# Nanobody substitutions against a THUMP domain-containing protein

The target is a THUMP domain-containing protein from Strongyloidea.

Target sequence: MDAARGLGAQINNIFGWRPDMKSFDVEVVLNIRNDTMLVMVALNKDSLFKRNICAFGPTTMRSTICYCMLALAEPDGGDVILDPMCGGGSIPLEGALAFPGCLFIGADLHPKAMERCSENANCADQLLRNGSDVAFLTCDATELPFRDNSIDAVVTDLPFGKKIGSVSDNRILYPRLLVEWERIVKPHGRLVIMTHDKRSWEKAVALNGGSWRPVSHHTVNIGGLQALCQCLVNTKK

Starting nanobody, numbered sequentially along the chain: QLQLVESGGGLVQAGGSMRLSCAASRNLDDYRVGWHRQAPGKQRELVAKINGDTPNYADSVKGRFTISRDNTKNTVYLQMNSLKVEDTAVYYCAARDLYEPGRYWGQGTQVTVSS

This is the structural model for those sequences.
């Protein structure tokens, strides 16, 4: 496919950087699906997701994808960023490593997720010296223990057909999440999600989205499965 | 495209005061605005931001710096009092769009605090 050569030519045209597929100072990763393109810059030659995660679960997401999701929220110092279904904590931990001056909160209902979060936080501890903090707690993502308008952004990888508390169907879960997140996220706050169940998500936003307005979307291939990454803005007053 | 131009930087003695201004090319009502700084060899850090009428400050500048804005002049200000040598940095005005993806930066203004 000539997309890689085309990207390399544009990088050279715009920045003057010399493309090299084998020996490089900076790696640019291109992911093209349908009419959507995701462009990423690798921060080092070793796989970033392995450096920050030592307790992998079956749904552990790569740290490069975590970084891109967080970047869509456009975090700034003093922001409070929540992943209410954090699993092993990949998103909060990547956030704390890459975005200075923020508070990252990971939450999950399952005790095994909290065990993985603790292990991964310990593995990353020496790298978490940039003025950002990470906290983890156990809670139900549909009944969060946060005050109204207390969260600047929610960034989360939504479960693929998995049970969350007593809810096992995304057609029921996604509307409940949207309502609860609307309550806790500040006006103009961001919601960034990843889901393999695009249909249920889009239906929930259309019918029960309340103040949530989509502002961007991307199609991402994860392990051979197509996923939607979407950024929404909370337009409440 | 939103344009941001900083002014007011320069040399000042420790203990002194200085006011930075950031002129915007259009109204700032739809933006979260703030000031960041980058000292040599350090990462860029938030100094102050203002969302609506609510200011927020980095701990290192609380009580010494005041952010304000005048939407009739499309201008954001940073009043810096009791300046310290460690306040020496390039100061950047920043705006984040409240409704769409997008963040905008000025070119920066140098502030140098001498002992």
């Amino acid at each position: 496919m000539d997309a890689a050569r085309g990207l390399g030519a544009q990088i050279n045209n715009i920045f003057g950087w010399r493309p090299d597929m084998k020996s490089f100072d900076v790696e640019v990763v291109l992911n093209i699906r349908n009419d959507t393109m995701l462009v990423m810059v690798a921060l080092n030659k070793d796989s970033l997701f392995k450096r920050n995660i030592c307790a992998f679960g079956p749904t552990t997401m790569r740290s490069t994808i975590c970084y891109c999701m967080l970047a869509l929220a456009e975090p700034d110092g003093g922001d409070v960023i929540l992943d209410p279904m954090c699993g092993g904590g990949s998103i909060p931990l990547e956030g704390a490593l890459a975005f200075p001056g923020c508070l990252f909160i990971g939450a999950d209902l399952h005790p095994k997720a909290m065990e993985r979060c603790s292990e991964n936080a310990n593995c990353a501890d020496q790298l978490l010296r940039n003025g950002s903090d990470v906290a983890f707690l156990t809670c139900d993502a549909t009944e969060l223990p946060f005050r109204d308008n207390s969260i600047d952004a929610v960034v989360t990888d939504l479960p693929f057909g998995k049970k969350i508390g007593s809810v096992s169907d995304n057609r029921i879960l996604y509307p409940r999440l949207l309502v609860e997140w609307e309550r806790i996220v500040k006006p103009h706050g961001r919601l960034v999600i990843m889901t393999h169940d695009k249909r249920s998500w889009e239906k929930a936003v259309a019918l029960n989205g309340g103040s949530w307005r989509p502002v961007s979307h991307h199609t991402v291939n994860i392990g051979g499965l197509q996923a939607l990454c979407q950024c929404l803005v909370n337009t409440k007053k | 495209q939103l344009q941001l131009v900083e002014s007011g930087g320069g040399l000042v003695q420790a203990g002194g005061s200085m006011r930075l201004s950031c002129a915007a090319s259009r109204n700032l009502d739809d933006y979260r605005v703030g000031w960041h700084r980058q000292a040599p060899g350090k990462q860029r850090e938030l100094v102050a931001k203002i969302n609506g009428d609510t200011p927020n400050y980095a701990d290192s500048v609380k009580g010494r710096f005041t952010i304000s804005r005048d939407n009739t002049k499309n201008t954001v200000y940073l009043q810096m009092n009791s300046l310290k040598v460690e306040d020496t940095a390039v100061y950047y005005c920043a705006a984040r769009d409240l409704y769409e993806p997008g963040r905008y930066w000025g070119q920066g203004t140098q502030v140098t605090v001498s002992s």

Every structure here, like every gain, loss or tie, is computed rather than measured.

## 1. G102A

What happens when Gly102, in the nanobody's CDR3 loop, gains a methyl group? G102A ranks far worse than the starting design, which remains the current lead.

The glycine backbone hydrogen-bonds to target Glu74, whereas the alanine design has no reliably modelled binding position. The loop may need glycine's small size or backbone freedom to make this bond.

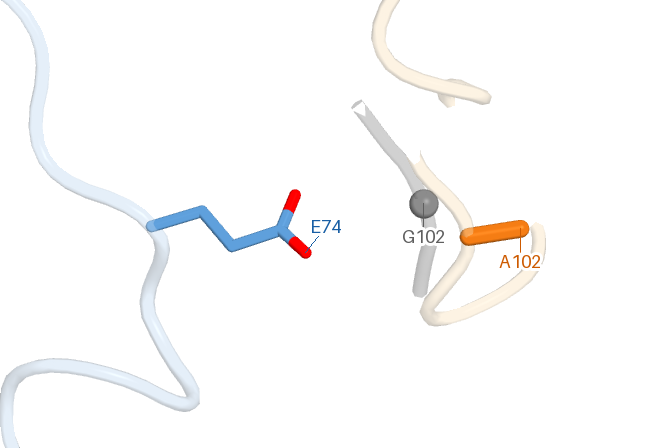
G102A beside target Glu74, with the old residue in gray, the new one in orange and the target's residues in blue. In every panel, a dashed line is a polar contact in that particular model; only those that persist from model to model count as bonds in the text.

## 2. R103E

How does reversing the charge of CDR3's Arg103 fare? R103E is strongly disfavored by the calculation.

The arginine forms a salt bridge with target Asp76 and hydrogen-bonds to the target backbone at Glu74 and Pro75. With glutamate, the modelled complex becomes uncertain, plausibly because this acidic loop repels another negative charge.

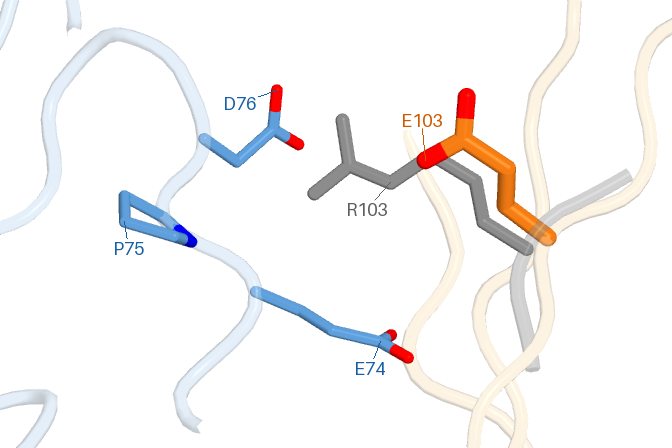
R103E with target Glu74, Pro75 and Asp76.

## 3. E100Y

What if Glu100 in CDR3 becomes an aromatic residue? E100Y ranks about level with the current lead and is not carried forward.

Tyrosine gives up a salt bridge to target Arg213 but keeps the backbone hydrogen bond to target Arg190. The salt bridge therefore seems dispensable.

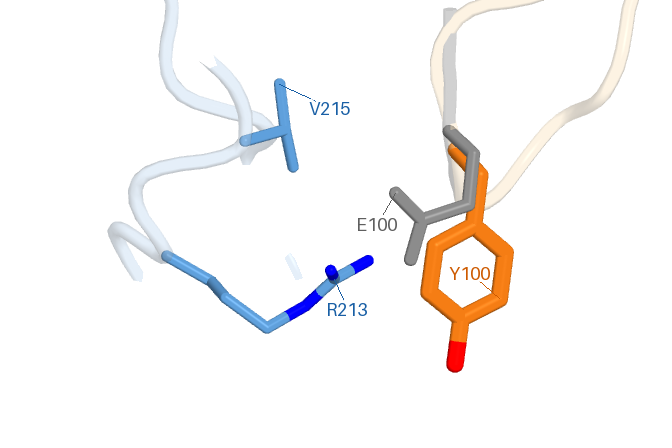
E100Y near target Arg213 and Val215.

## 4. R96T

What does a short, polar threonine do in place of CDR3's Arg96? R96T comes out far behind in the prediction.

Arg96 rests against target Glu74 and hydrogen-bonds to the backbone of Ala73 and Glu74, despite the nearby positive charge of target Arg190. The threonine design cannot be placed with confidence. Its side chain is probably too short to reach those backbone atoms.

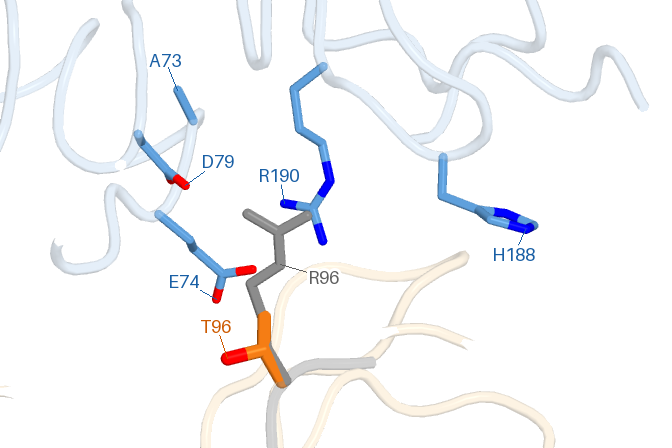
R96T among target Ala73, Glu74, Asp79, His188 and Arg190.

## 5. L98R

How does the nanobody respond to arginine at Leu98 in CDR3? L98R is predicted to weaken binding greatly.

Leucine lies against target His188, and replacing it leaves no dependable model of the complex. A long, charged side chain may fit poorly there, especially with target Arg190 on the same strand.

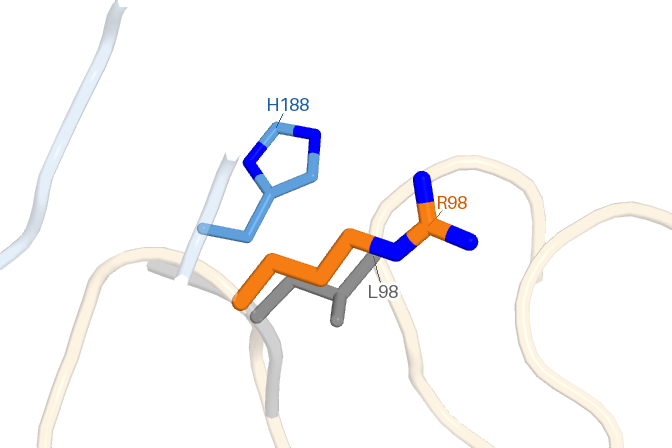
L98R beside target His188.

## 6. R96N

Does an amide behave differently from threonine at nanobody position 96? R96N also ranks far worse than the current lead.

No trustworthy arrangement emerges to replace arginine's bonds to target Ala73 and Glu74. Asparagine can donate hydrogen bonds, so the result suggests that reach or positive charge matters as well.

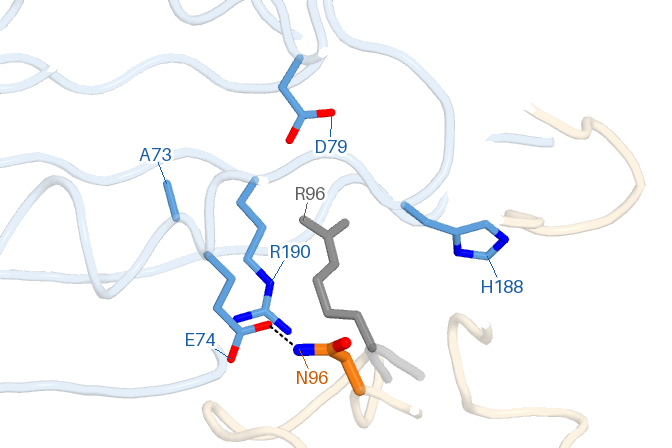
R96N among target Ala73, Glu74, Asp79, His188 and Arg190.

## 7. R103G

What follows from removing the side chain of nanobody Arg103? The calculation puts R103G far behind.

Glycine has nothing with which to pair with target Asp76 or reach the backbone of Glu74 and Pro75, and the binding position becomes unclear. Repulsion alone is thus unlikely to explain R103E, since the arginine's own contacts appear to matter.

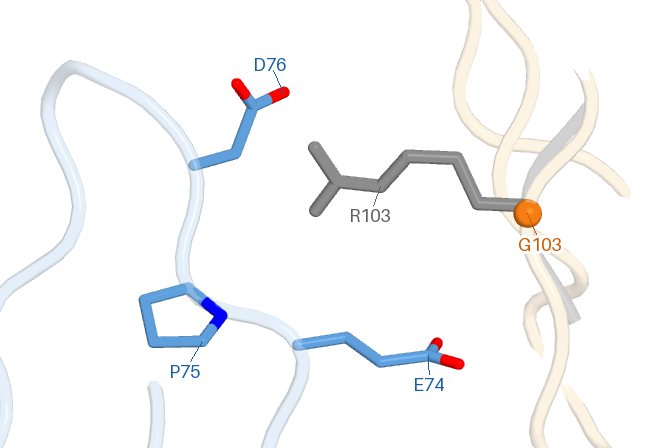
R103G with target Glu74, Pro75 and Asp76.

## 8. P101I

How does isoleucine compare with Pro101 in CDR3? P101I ranks better and becomes the current lead.

Proline sits against target Val215. Isoleucine keeps that contact and also reaches target Cys231. Its branched hydrocarbon side chain probably covers this nonpolar patch on the target's strands more fully than the compact proline ring does.

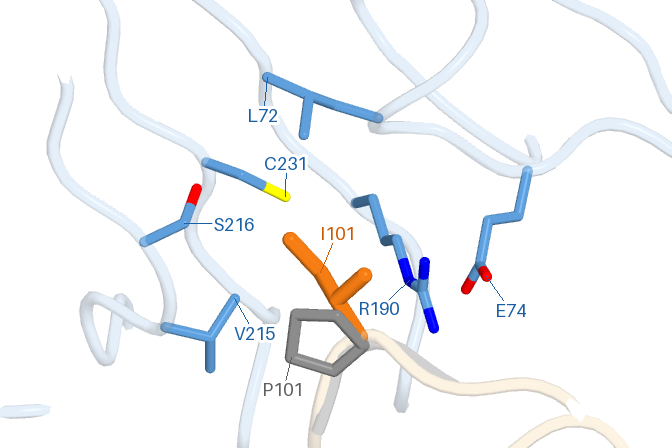
P101I with target Val215, Cys231 and surrounding residues, including Leu72 and Arg190.

## 9. R96Y

With Ile101 in place, what does tyrosine do at nanobody position 96? R96Y is heavily disfavored by the calculation.

In the current lead, Arg96 bonds to the backbone of target Ala73 and Glu74 while lying against Glu74 and Arg190. The tyrosine design yields no convincing complex, which suggests that bulk and a hydroxyl cannot replace arginine's flexible stem and charged tip.

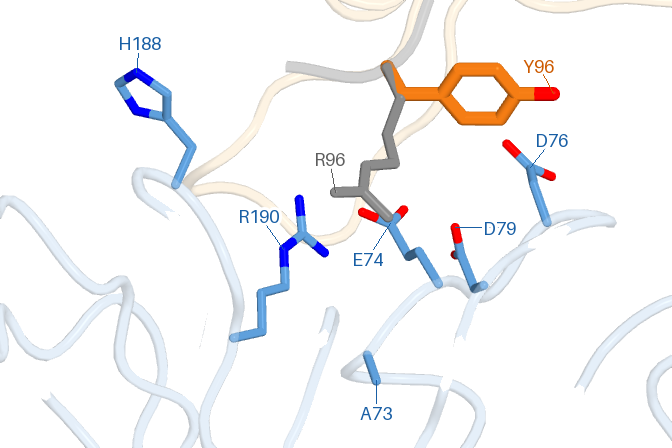
R96Y laid onto the earlier design's pose, near target Ala73, Glu74 and Arg190.

## 10. P55T/Y99R/E100Y

What comes of changing Pro55 in CDR2 together with Tyr99 and Glu100 in CDR3? P55T/Y99R/E100Y comes out ahead in the prediction, and all three substitutions join P101I in the current lead.

Position 55 has no lasting contact with the target before or after. Arg99 keeps the backbone hydrogen bond to target Arg213, but loses tyrosine's contact with target His188 and brings a like charge near Arg213. Position 100 bonds through its backbone to target Arg190 in both designs. These contacts do not explain the gain, and no single substitution can take the credit.

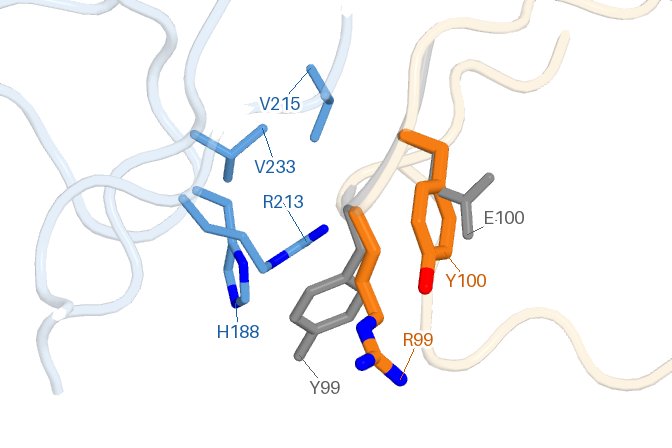
Y99R/E100Y with target His188, Arg213, Val215 and Val233.

## 11. R96K/G102N/R103K

What if CDR3's Arg96 and Arg103 become lysines while Gly102 becomes asparagine? R96K/G102N/R103K ranks far worse.

The original residues hydrogen-bond along target Ala73 to Pro75, and Arg103 pairs with target Asp76. After the substitutions, the nanobody's placement is unreliable even though its charge is unchanged. Lysine may not reproduce arginine's bonding geometry, or asparagine may disturb the loop, but this design cannot separate the effects.

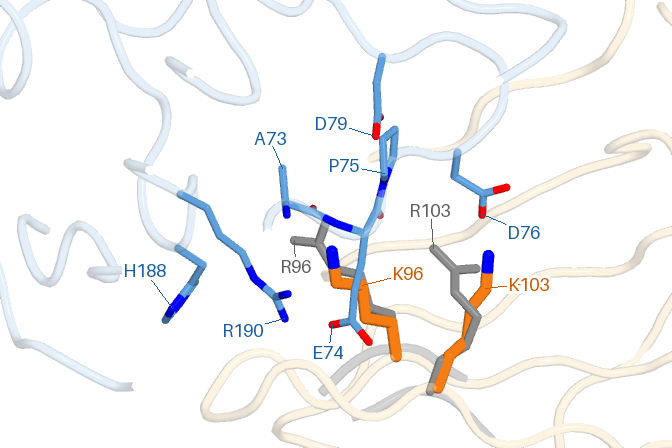
R96K/R103K laid onto the earlier design's pose, near target Ala73, Glu74, Pro75 and Asp76.

## 12. N51Q

What is the effect of lengthening Asn51 in CDR2 by one methylene group? N51Q is favored by the calculation and is added to the current lead.

Asparagine makes no persistent contact, whereas glutamine just brushes target Pro187 and His188. The extra reach may help, although so light a touch is only a tentative explanation.

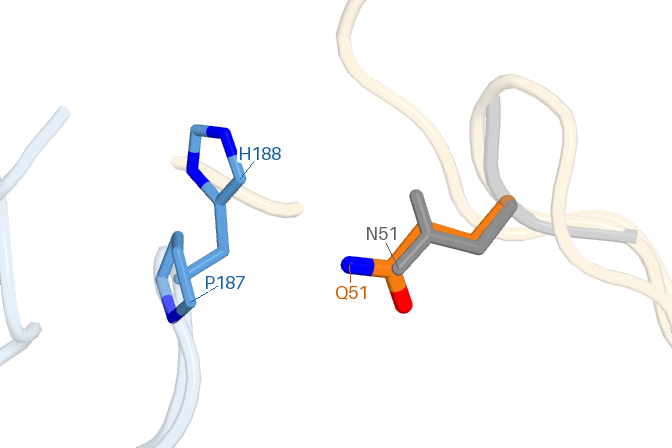
N51Q beside target Pro187 and His188.

## 13. R96Y

Does tyrosine at nanobody position 96 fare differently in this updated background? R96Y again falls far behind in the prediction.

Arg96 still bonds to the backbone of target Ala73 and Glu74 and leans on Arg190, while tyrosine again leaves the complex unresolved. The substitutions elsewhere do not seem to have eased the dependence on this arginine.

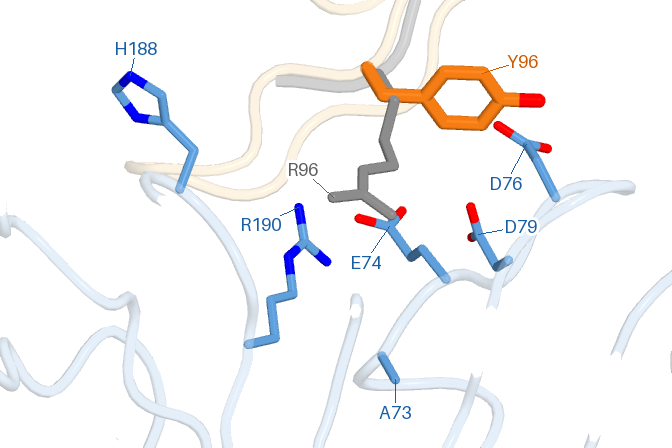
R96Y laid onto the earlier design's pose, among target Ala73, Glu74, Asp76, Asp79, His188 and Arg190.

## 14. Y100R

How does a positive charge fare at Tyr100 in CDR3? Y100R leaves predicted binding about the same, so the current lead keeps tyrosine.

The backbone bond to target Arg190 persists. Elsewhere, nanobody Ile101 gains contact with target Leu72, and nanobody Arg99 no longer sits close to the charge of target Arg213. These shifts look helpful but bring no clear net gain.

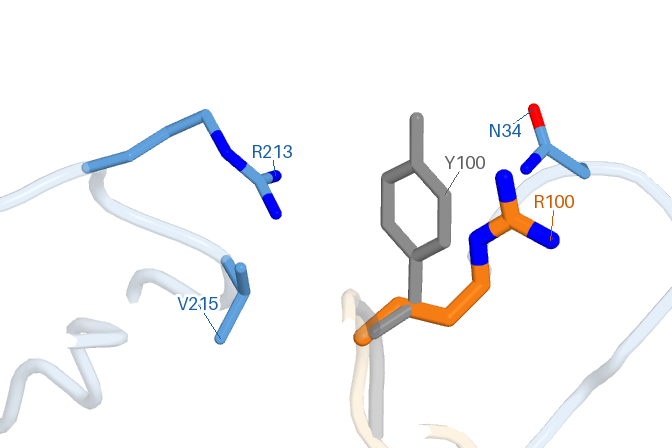
Y100R with target Asn34, Arg213 and Val215.

## 15. Q51R/R99N/I101T

What results from arginine at CDR2 position 51, combined with asparagine at 99 and threonine at 101 in CDR3? Q51R/R99N/I101T is predicted to weaken binding sharply.

Arg51 hydrogen-bonds to the backbone of target Pro187, nanobody Leu98 gains a backbone bond to target His188, and Asn99 keeps the one to target Arg213. However, Thr101 retains target Val215 without reaching Cys231, and nanobody Arg32 no longer rests against target Asp76. Lost packing may outweigh the new hydrogen bonds, though the cost cannot be assigned to one substitution.

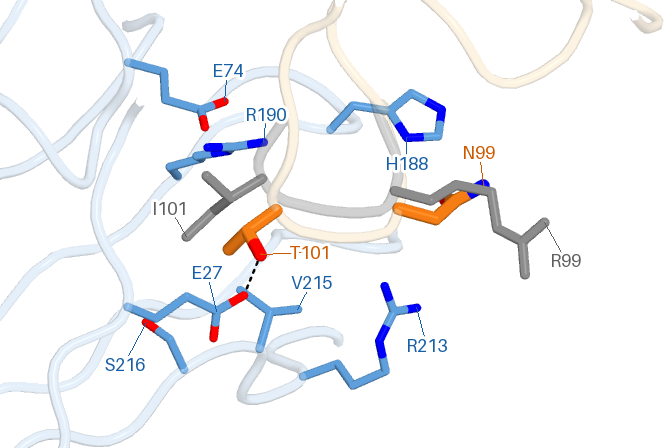
R99N/I101T with nearby target residues, including His188, Arg190, Arg213 and Val215.

## 16. Y100F

Does the hydroxyl of nanobody Tyr100 matter? Y100F roughly ties with the current lead in the calculation and is not kept.

Phenylalanine makes the same backbone hydrogen bond to target Arg190 as glutamate, tyrosine and arginine do. This position appears to contribute mainly through its main chain.

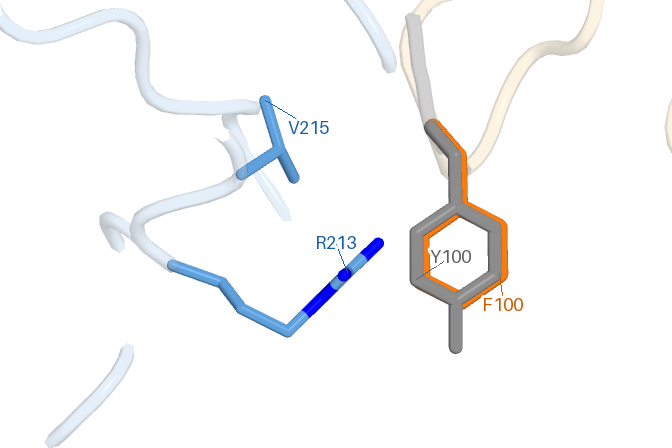
Y100F near target Arg213 and Val215.

## What the predictions favor

The best overall is design 12, which carries N51Q/P55T/Y99R/E100Y/P101I and ranks far better than the start, with a confidently predicted interface.

Its sequence: QLQLVESGGGLVQAGGSMRLSCAASRNLDDYRVGWHRQAPGKQRELVAKIQGDTTNYADSVKGRFTISRDNTKNTVYLQMNSLKVEDTAVYYCAARDLRYIGRYWGQGTQVTVSS

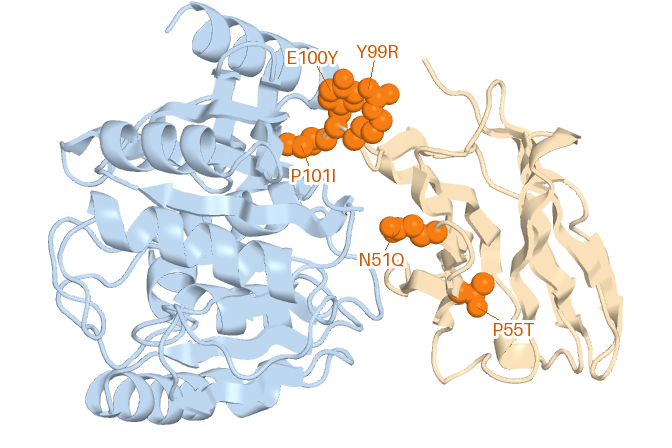
The whole final complex, with the target in pale blue, the nanobody in pale orange and the side chains that differ from the start as orange spheres.

The predictions favor positive, hydrogen-bonding side chains facing the target's acidic stretch from Ala73 to Asp79. Nanobody Arg96 and Arg103 fill this role, alongside the backbone of Gly102, and every design that replaces any of them ranks far worse. Nanobody Arg32 and Lys49 add salt bridges to target Asp79, and framework Leu46 lies against target Gly77, although these positions are not varied.

Along the target's strands, the calculation favors nonpolar side chains, with Leu98 against target His188 and Ile101 across target Val215 and Cys231. Nanobody positions 97, 99 and 100 supply backbone hydrogen bonds to target Arg190 or Arg213, and position 100 tolerates acidic, basic and aromatic residues. At nanobody position 51, glutamine is preferred to the shorter asparagine.

The predictions argue against adding a side chain at 102, placing arginine at 98, or exchanging the arginines at 96 and 103. More tentatively, they also disfavor trading nonpolar packing at 101 for extra hydrogen bonds elsewhere.